# Substitutions in an antibody Fv against CutA

The target was the divalent-cation tolerance protein CutA from Archaeoglobus fulgidus.

Target sequence: MHNFIYITAPSLEEAERIAKRLLEKKLAACVNIFPIKSFFWWEGKIEAATEFAMIVKTRSEKFAEVRDEVKAMHSYTTPCICAIPIERGLKEFLDWIDETVE

Starting Fv, numbered sequentially along each chain: VH: EVQLVQSGAEVKKPGASVKVSCKASGYTFTSHAMHWVRQAPGQGLEWIGGIIPSFDLTYYRRKFQGRVTMTADTSTSTVYMELSSLRSEDTAVYYCARISYIEDQKSDPFVYWGQGTLVTVSS VL: DVQVTQSPSSLSASVGDRVTITCRSSQSPPPNKRPIFISWYLHKPGKAPQLLIYDNSKRASGVPDRFSGSGSGTDFTLTISSLQPEDFATYYCLQNYNNPGTFGQGTKVEIK

Predicted starting complex, target first:
């Protein structure tokens, strides 16, 4: 079983630090990083920010280890770290995840 | 070693534009944002904005919106900051600066700075 | 944008004095975002700013032990325990809750 793990970060530098750490530890096979515009409620107002989204491609059983590693590195008080199941994927891609992730 | 080397001092008249360069070395240029900070005489440091070369993504402090343009040339590992419609209060030393990667850090501190470029706006 | 206010704007001191500079934020950030982390910089005319403290209290590499940072939430302090001749400079706090972040107005530390 395989997951995308969706994570948001405040800067490219933080997103890259987290991505490189996950890859170095073989907790992820690949991490996509892309800029996003975020809108969110705070103190009765809608606020906006430029953030960086991350999609971590890994095995489902790695979520707890990924969550703990990301939380330790993340600068947000309550970071977004959410698993999204891959219902179906290209077999060769999923096999590559299995070969790459411990 | 990370090094940021800026272009030389400029003297401009009000209403003109200036383009300051910052050549980077010692790291993967496209993997890091480059920021610009200035200090006017008798004033504090002021963060102007930044550019992320890999996305050609810029963000500018609201005060500078419409007057500042930041660009990057990946073939030369150089960032440019252009400030238009110059006024006397734009007289300042302009720095490019980059954040350091430090294990376990929670903030994005500027560790690497260019030498500064004096821009003088006078009649 | 989140603003930070330094105090004092300037001070006069002698070599060996203990110096305290404060930085105060106008806002507390929301729980789904970064708490305020303060960096402190030393700046002398004609030189690039030098990082002293990051993450509120961590000394940057090569920074002497006489420099210490403290605080959390919205109130932060830089302390120089025994001022040295090379410490006469202007000091800035920086918050990076947002991009671009903001510097405090600066605190000029002058020889008495």
């Amino acid at each position: 079983m395989h997951n995308f793990i969706y994570i948001t970060a405040p800067s490219l530098e933080e997103a890259e630090r987290i991505a490189k750490r996950l890859l170095e530890k073989k907790l992820a096979a690949c991490v996509n990083i892309f800029p996003i515009k975020s809108f969110f409620w705070w103190e009765g107002k809608i606020e906006a920010a430029t953030e960086f989204a991350m999609i971590v491609k890994t095995r489902s059983e790695k979520f707890a280890e990924v969550r703990d590693e990301v939380k330790a590195m993340h600068s947000y008080t309550t970071p977004c770290i959410c698993a999204i199941p891959i219902e179906r994927g290209l077999k060769e891609f999923l096999d590559w995840i299995d070969e790459t992730v411990e | 070693e990370v090094q940021l080397v800026q272009s030389g001092a400029e003297v401009k008249k009000p209403g003109a534009s200036v383009k300051v360069s910052c050549k980077a070395s010692g790291y993967t240029f496209t993997s890091h944002a480059m920021h610009w900070v200035r200090q006017a005489p008798g004033q504090g440091l002021e963060w102007i904005g930044g550019i992320i070369p890999s996305f050609d993504l810029t963000y500018y402090r609201r005060k500078f919106q419409g007057r500042v343009t930041m660009t990057a040339d990946t073939s030369t590992s150089t960032v440019y900051m252009e400030l238009s419609s110059l006024r006397s209060e734009d007289t300042a030393v302009y720095y490019c600066a980059r954040i350091s990667y430090i294990e376990d850090q929670k903030s994005d501190p500027f560790v690497y700075w260019g030498q500064g470029t004096l821009v003088t706006v006078s009649s | 944008d989140v603003q930070v206010t330094q105090s004092p704007s300037s001070l006069s001191a002698s070599v060996g004095d203990r110096v305290t500079i404060t930085c105060r934020s106008s806002q507390s950030p929301p729980p789904n975002k970064r708490p305020i982390f303060i960096s402190w910089y030393l700046h002398k005319p004609g030189k690039a700013p030098q990082l002293l403290i990051y993450d509120n209290s961590k000394r940057a590499s090569g920074v002497p032990d006489r420099f210490s940072g403290s605080g959390s939430g919205t109130d932060f302090t830089l302390t120089i325990s025994s001022l040295q001749p090379e410490d006469f400079a202007t000091y800035y706090c920086l918050q990076n809750y947002n991009n671009p972040g903001t510097f405090g107005q600066g605190t000029k530390v002058e020889i008495k």

All structures and binding outcomes here were computed, not measured.

## Design 1

The first design combined H:A33->S + L:K33->R (H: is the heavy chain, L: the light, and target residues have no prefix). H:A33 hydrogen-bonded to E13 through its backbone. L:K33 lay against F40 and Y76, salt-bridged E51 and paired backbones with T77.

The predicted result was improved binding, and this became the baseline. Those contacts survived, while the serine side chain added a hydrogen bond to E13 and the arginine bonded to Y76. Either addition could account for the gain.

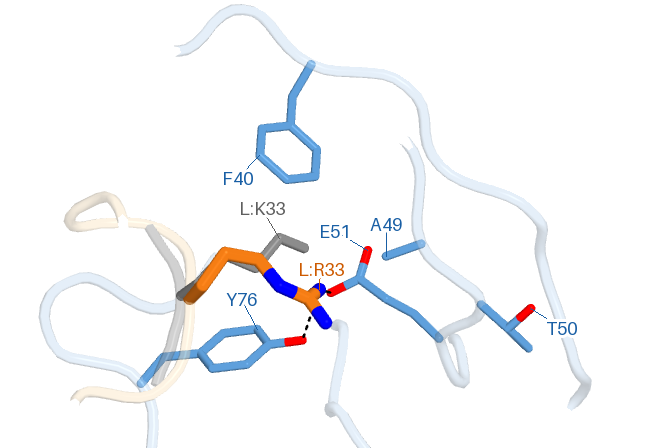
L:K33->R near F40, E51 and Y76, with the old side chain gray, the new one orange and target residues blue. Dashes in these pictures mark polar contacts in a single prediction; the description keeps to bonds found in a majority of the models.

## Design 2

H:S33->A + H:S54->V + H:I99->V + L:R33->K reversed both substitutions and also altered H:S54, which grazed L12, and H:I99, which rested on E13.

This yielded a looser binder in the model. The valines kept their predecessors' contacts, but the added bonds to E13 and Y76 disappeared, a plausible cause. H:F55 also left F34.

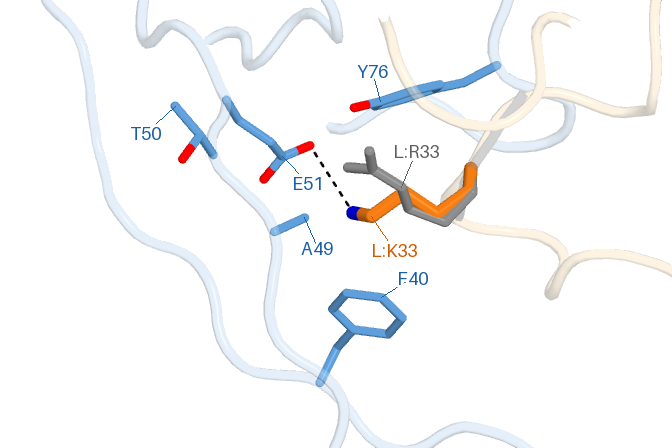
L:R33->K beside F40, E51 and Y76.

## Design 3

Next came H:K106->V + L:P31->L. The lysine touched S75 and bonded to the backbones of A72 and H74; the proline paired backbones with T78.

Predicted affinity held about level, and the baseline stayed. Valine retained S75 and bonded to R17 through its backbone, while leucine kept T78 and added packing on T77. The lysine's bonds were apparently dispensable or compensated.

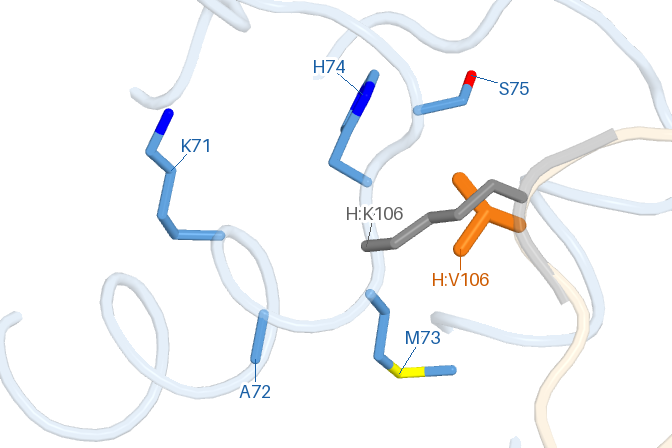
H:K106->V beside target residues K71 to S75.

## Design 4

In H:F55->K + H:Y101->W + H:K106->L + L:N99->S, the phenylalanine had covered L12, F34, P35 and F52. H:Y101 leaned on R17, H:K106 held A72, H74 and S75, and L:N99 brushed P10.

The Fv was expected to bind far less tightly. It could not be placed reliably, so the cause is uncertain, though I suspect the charge introduced against a hydrophobic patch.

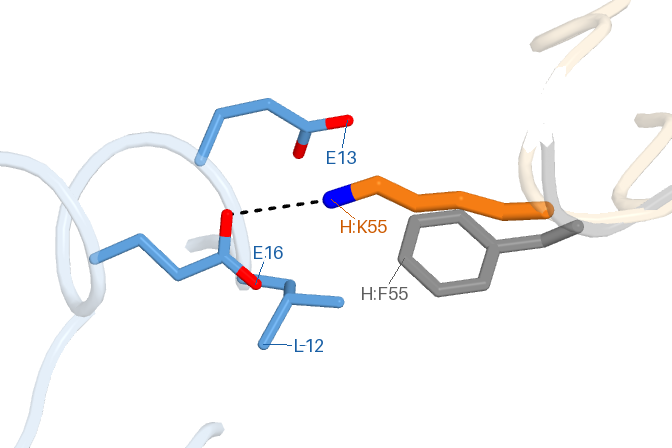
H:F55->K with L12, E13 and E16, the old binder superposed on the new pose.

## Design 5

H:S33->A + H:E103->P + L:R34->Q changed the serine bonded to E13, a glutamate without steady contact, and an arginine that touched P10, S75 and Y76 and salt-bridged E14.

The binding outlook was likely negative. Proline reached S75, and glutamine preserved the arginine's contacts except the salt bridge. The serine's side-chain bond and those from H:K106 to A72 and H74 also went, leaving several possible causes.

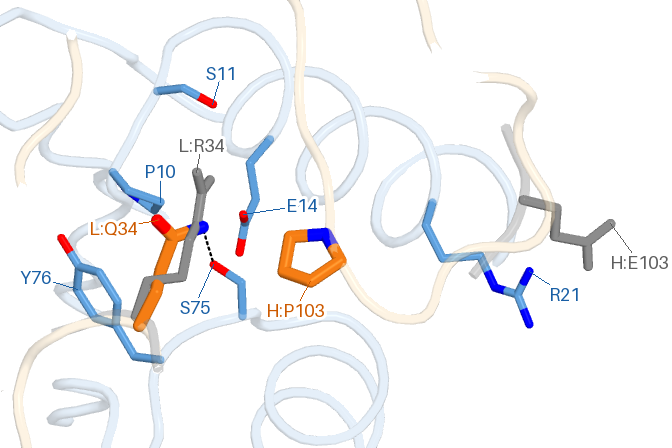
L:R34->Q and H:E103->P with P10, E14, R21, S75 and Y76.

## Design 6

The substitutions were H:I99->L + H:S100->G + H:Q105->A + L:P29->L. H:I99 sat against E13, H:S100 had no steady partner, and H:Q105 and L:P29 skimmed R17 and W42, respectively.

On balance, predicted binding was essentially unaffected, and none was kept. Leucine still met E13 and the others remained peripheral, which probably explains the tolerance.

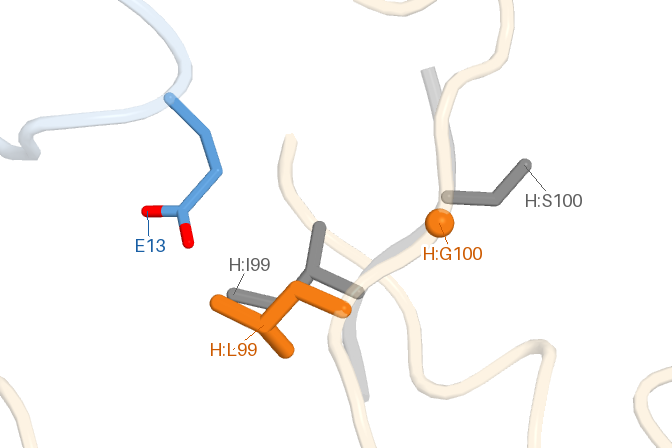
H:I99->L and H:S100->G near E13.

## Design 7

H:D108->K + L:P30->I + L:R33->I + L:N99->Y replaced the aspartate bonded to S11 and R17, the proline against F40 and W42, the arginine holding E51 and Y76, and the asparagine bordering P10.

Together they yielded a far looser predicted binder, with no trustworthy pose. Placing lysine opposite R17 and removing the countercharge to E51 are both plausible causes.

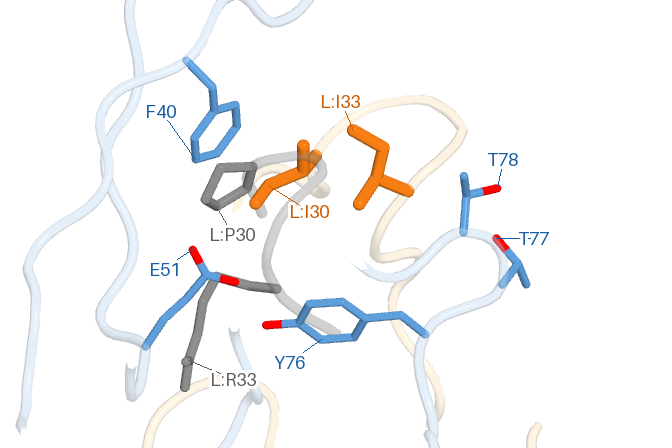
L:R33->I and L:P30->I with F40, E51 and Y76 to T78, the old binder superposed on the new pose.

## Design 8

H:I52->W + L:R33->Y put aromatic rings where isoleucine had touched F52 and arginine had engaged F40, E51, Y76 and T77.

Computed affinity fell sharply from the baseline. Tryptophan reached L12 as well as F52. Tyrosine still packed locally and hydrogen-bonded to E51, but lost the salt bridge and the bonds to Y76 and T77. Extra packing seemingly could not replace these, although the bulky tryptophan may itself have hurt.

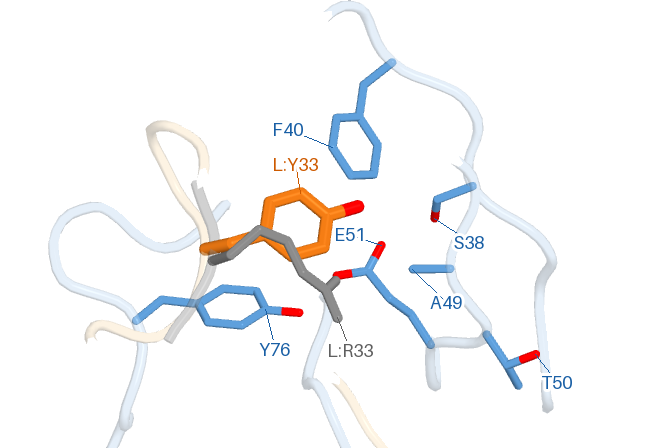
L:R33->Y among S38, F40, E51 and Y76.

## Design 9

Before H:L57->I + H:S107->G + L:N32->L + L:R34->E, H:L57 contacted P35, H:S107 grazed R17, and L:N32 lightly met F40, Y76 and T78. L:R34 engaged P10, E14, S75 and Y76.

This Fv was expected to bind less tightly. Isoleucine added T50, glycine stayed marginal, and leucine paired backbones with T77 and T78. Glutamate abandoned all the arginine's partners for backbone bonding to T77, perhaps because E14 repelled it.

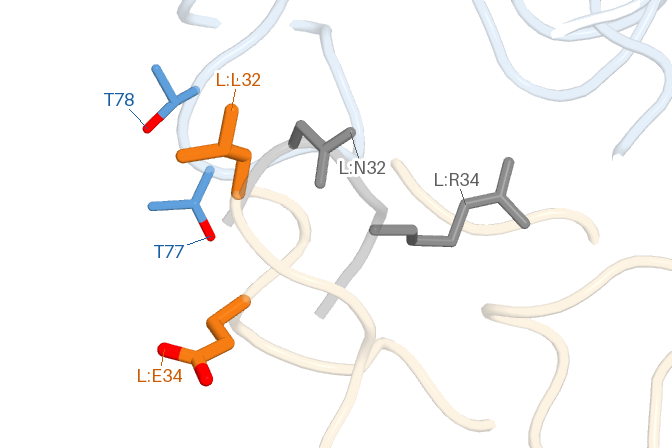
L:R34->E and L:N32->L with T77 and T78, the old binder superposed on the new pose.

## Design 10

H:I99->Q + H:Q105->L + L:N32->P altered the isoleucine on E13, the glutamine bordering R17 and the asparagine near F40, Y76 and T78.

The predicted outlook for binding was strongly negative. Without a dependable pose, contacts offered no explanation. Proline may have distorted CDR-L1, or H:99 may need an aliphatic side chain.

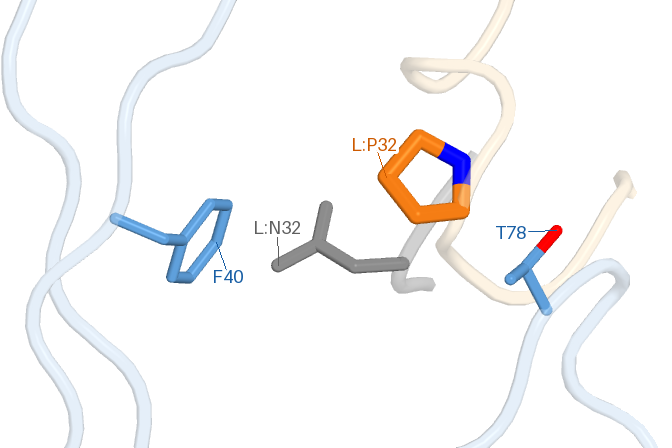
L:N32->P near F40 and T78.

## Design 11

In H:S31->R + H:Y101->Q + H:Q105->D + L:N32->W, only the tyrosine had a firm contact, with R17. H:S31 skimmed L12 and E16, while H:Q105 and L:N32 were similarly marginal.

The net prediction was much poorer binding. Again the Fv found no convincing placement, and I could not single out a substitution.

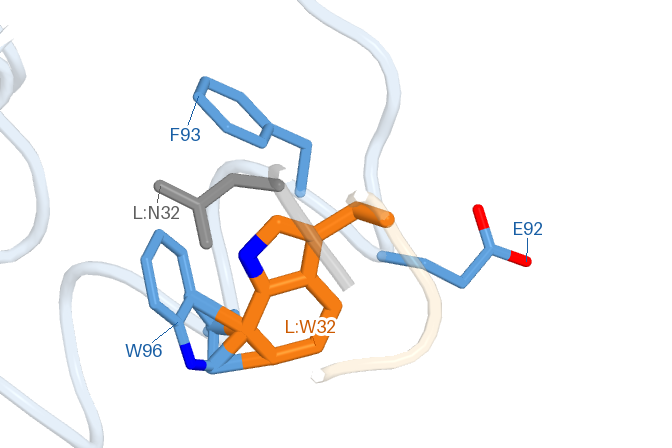
L:N32->W with E92, F93 and W96, the old binder superposed on the new pose.

## Design 12

H:S33->K + H:S54->D introduced charges at the serine bonded to E13 and the serine brushing L12.

The pair gave a looser binder in the model. Lysine kept only the backbone bond to E13 and formed no salt bridge, while aspartate found no steady partner. H:F55 lost F34 and F52, and H:L57 lost P35. Both the missing hydroxyl and the disturbed hydrophobic packing probably mattered.

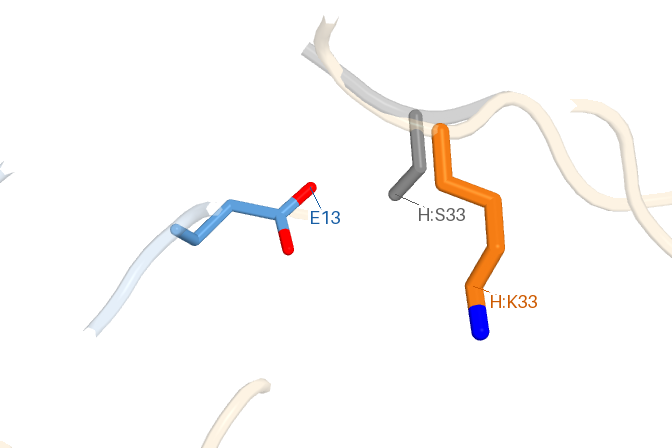
H:S33->K beside E13.

## Design 13

H:Y101->D + H:E103->P + L:N32->F replaced the tyrosine on R17, the unengaged glutamate, and the asparagine loosely adjoining F40, Y76 and T78.

Predicted affinity rose, making this the new baseline. Phenylalanine settled against F40 and W42, and L:P31 gained backbone pairing with T77, while L:R33 lost its T77 bond and Y76 packing. Neither new heavy-chain residue made steady contact. Aromatic packing is the most visible explanation, although changes to the shape of CDR-H3 could have contributed.

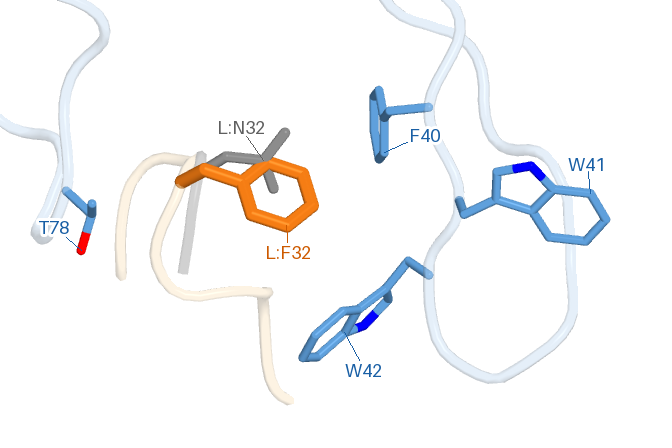
L:N32->F with F40, W41, W42 and T78.

## Design 14

H:L57->F + H:K106->Q + L:P30->V followed. In this baseline, H:L57 only grazed P35, T50 and F52, H:K106 still held A72, H74 and S75, and L:P30 rested on W42.

The Fv was expected to bind much less tightly. Phenylalanine engaged P35 and T50 and valine kept W42, but glutamine made only glancing contacts. H:F55 lost F52, and L:P31 lost its backbone pairing with T77 and T78. Since design 3 tolerated losing the lysine, these neighbouring disruptions may have mattered more.

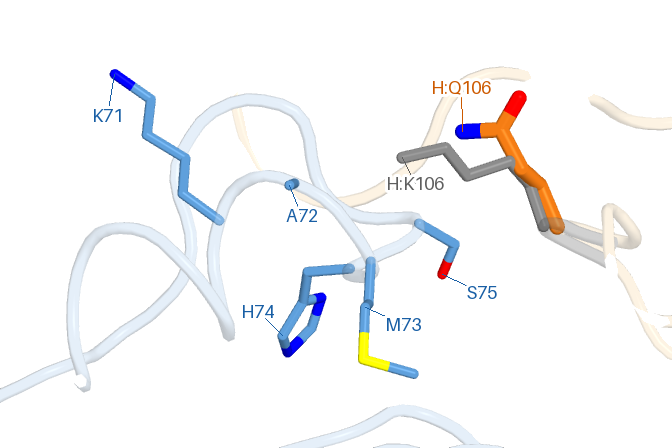
H:K106->Q beside target residues K71 to S75.

## Design 15

In H:S54->A + H:S100->G + L:R34->Q + L:P35->Q, the serines had little or no contact, and the proline skirted S75 to T77. The arginine touched P10, S75 and Y76 and salt-bridged E14, but also sat near the like-charged R17.

The binding outlook was likely positive, and these substitutions were kept. L:Q34 retained P10, S75 and Y76, L:Q35 paired backbones with S75, and alanine and glycine made no steady contact. H:K106 exchanged its partners for a backbone bond to R17. Relieved repulsion and new backbone bonding may have outweighed the lost salt bridge. L:R34->Q also appeared in the poorer design 5, so it cannot simply take the credit.

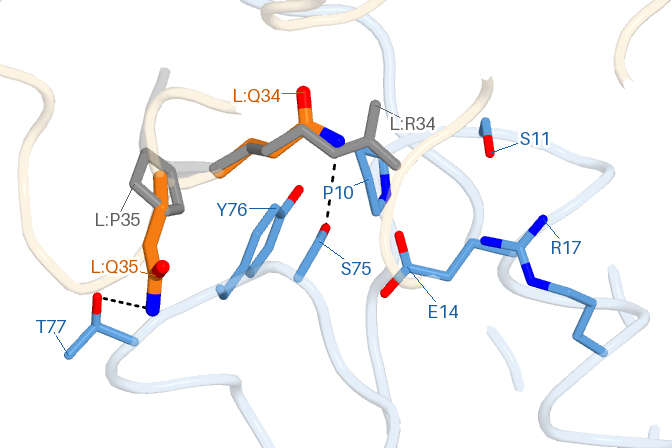
L:R34->Q and L:P35->Q with P10, E14, R17, S75 and Y76.

## The resulting Fv

Design 15 was the best overall, predicted to bind far better than the start, with moderate confidence in its interface. It carried H:A33->S + H:S54->A + H:S100->G + H:Y101->D + H:E103->P + L:N32->F + L:K33->R + L:R34->Q + L:P35->Q.

Final sequence: VH: EVQLVQSGAEVKKPGASVKVSCKASGYTFTSHSMHWVRQAPGQGLEWIGGIIPAFDLTYYRRKFQGRVTMTADTSTSTVYMELSSLRSEDTAVYYCARIGDIPDQKSDPFVYWGQGTLVTVSS VL: DVQVTQSPSSLSASVGDRVTITCRSSQSPPPFRQQIFISWYLHKPGKAPQLLIYDNSKRASGVPDRFSGSGSGTDFTLTISSLQPEDFATYYCLQNYNNPGTFGQGTKVEIK

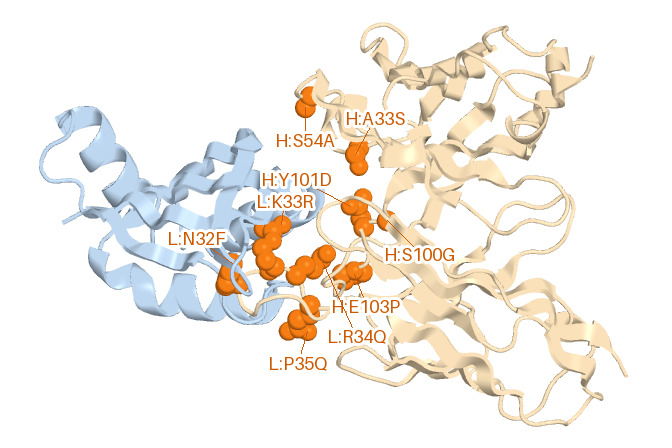
The final complex, with the target pale blue, the binder pale orange and side chains differing from the start as orange spheres.

## What CutA wants from a binder

Substitutions always came in groups, so these preferences are inferences. In CDR-L1, the predictions favored prolines at L:30 and L:31 against W42, phenylalanine at L:32 against F40 and W42, and arginine at L:33 for E51 and Y76. Neutral, polar glutamines suited L:34 and L:35 in the final context, with the loop's backbone bonded to S75, T77 and T78.

On the heavy chain, they favored a small hydroxyl at H:33 and an aliphatic residue at H:99 for E13, hydrophobic H:I52 and H:F55 over the F34, P35 and F52 patch, and aspartate at H:108 for S11 and R17.

They disfavored designs that replaced H:S33 or L:R33, put lysine at H:55 or H:108, or placed glutamate at L:34 near E14. Bulk alone was no guide: designs with tryptophan at H:52, H:101 or L:32 were all predicted to bind far worse.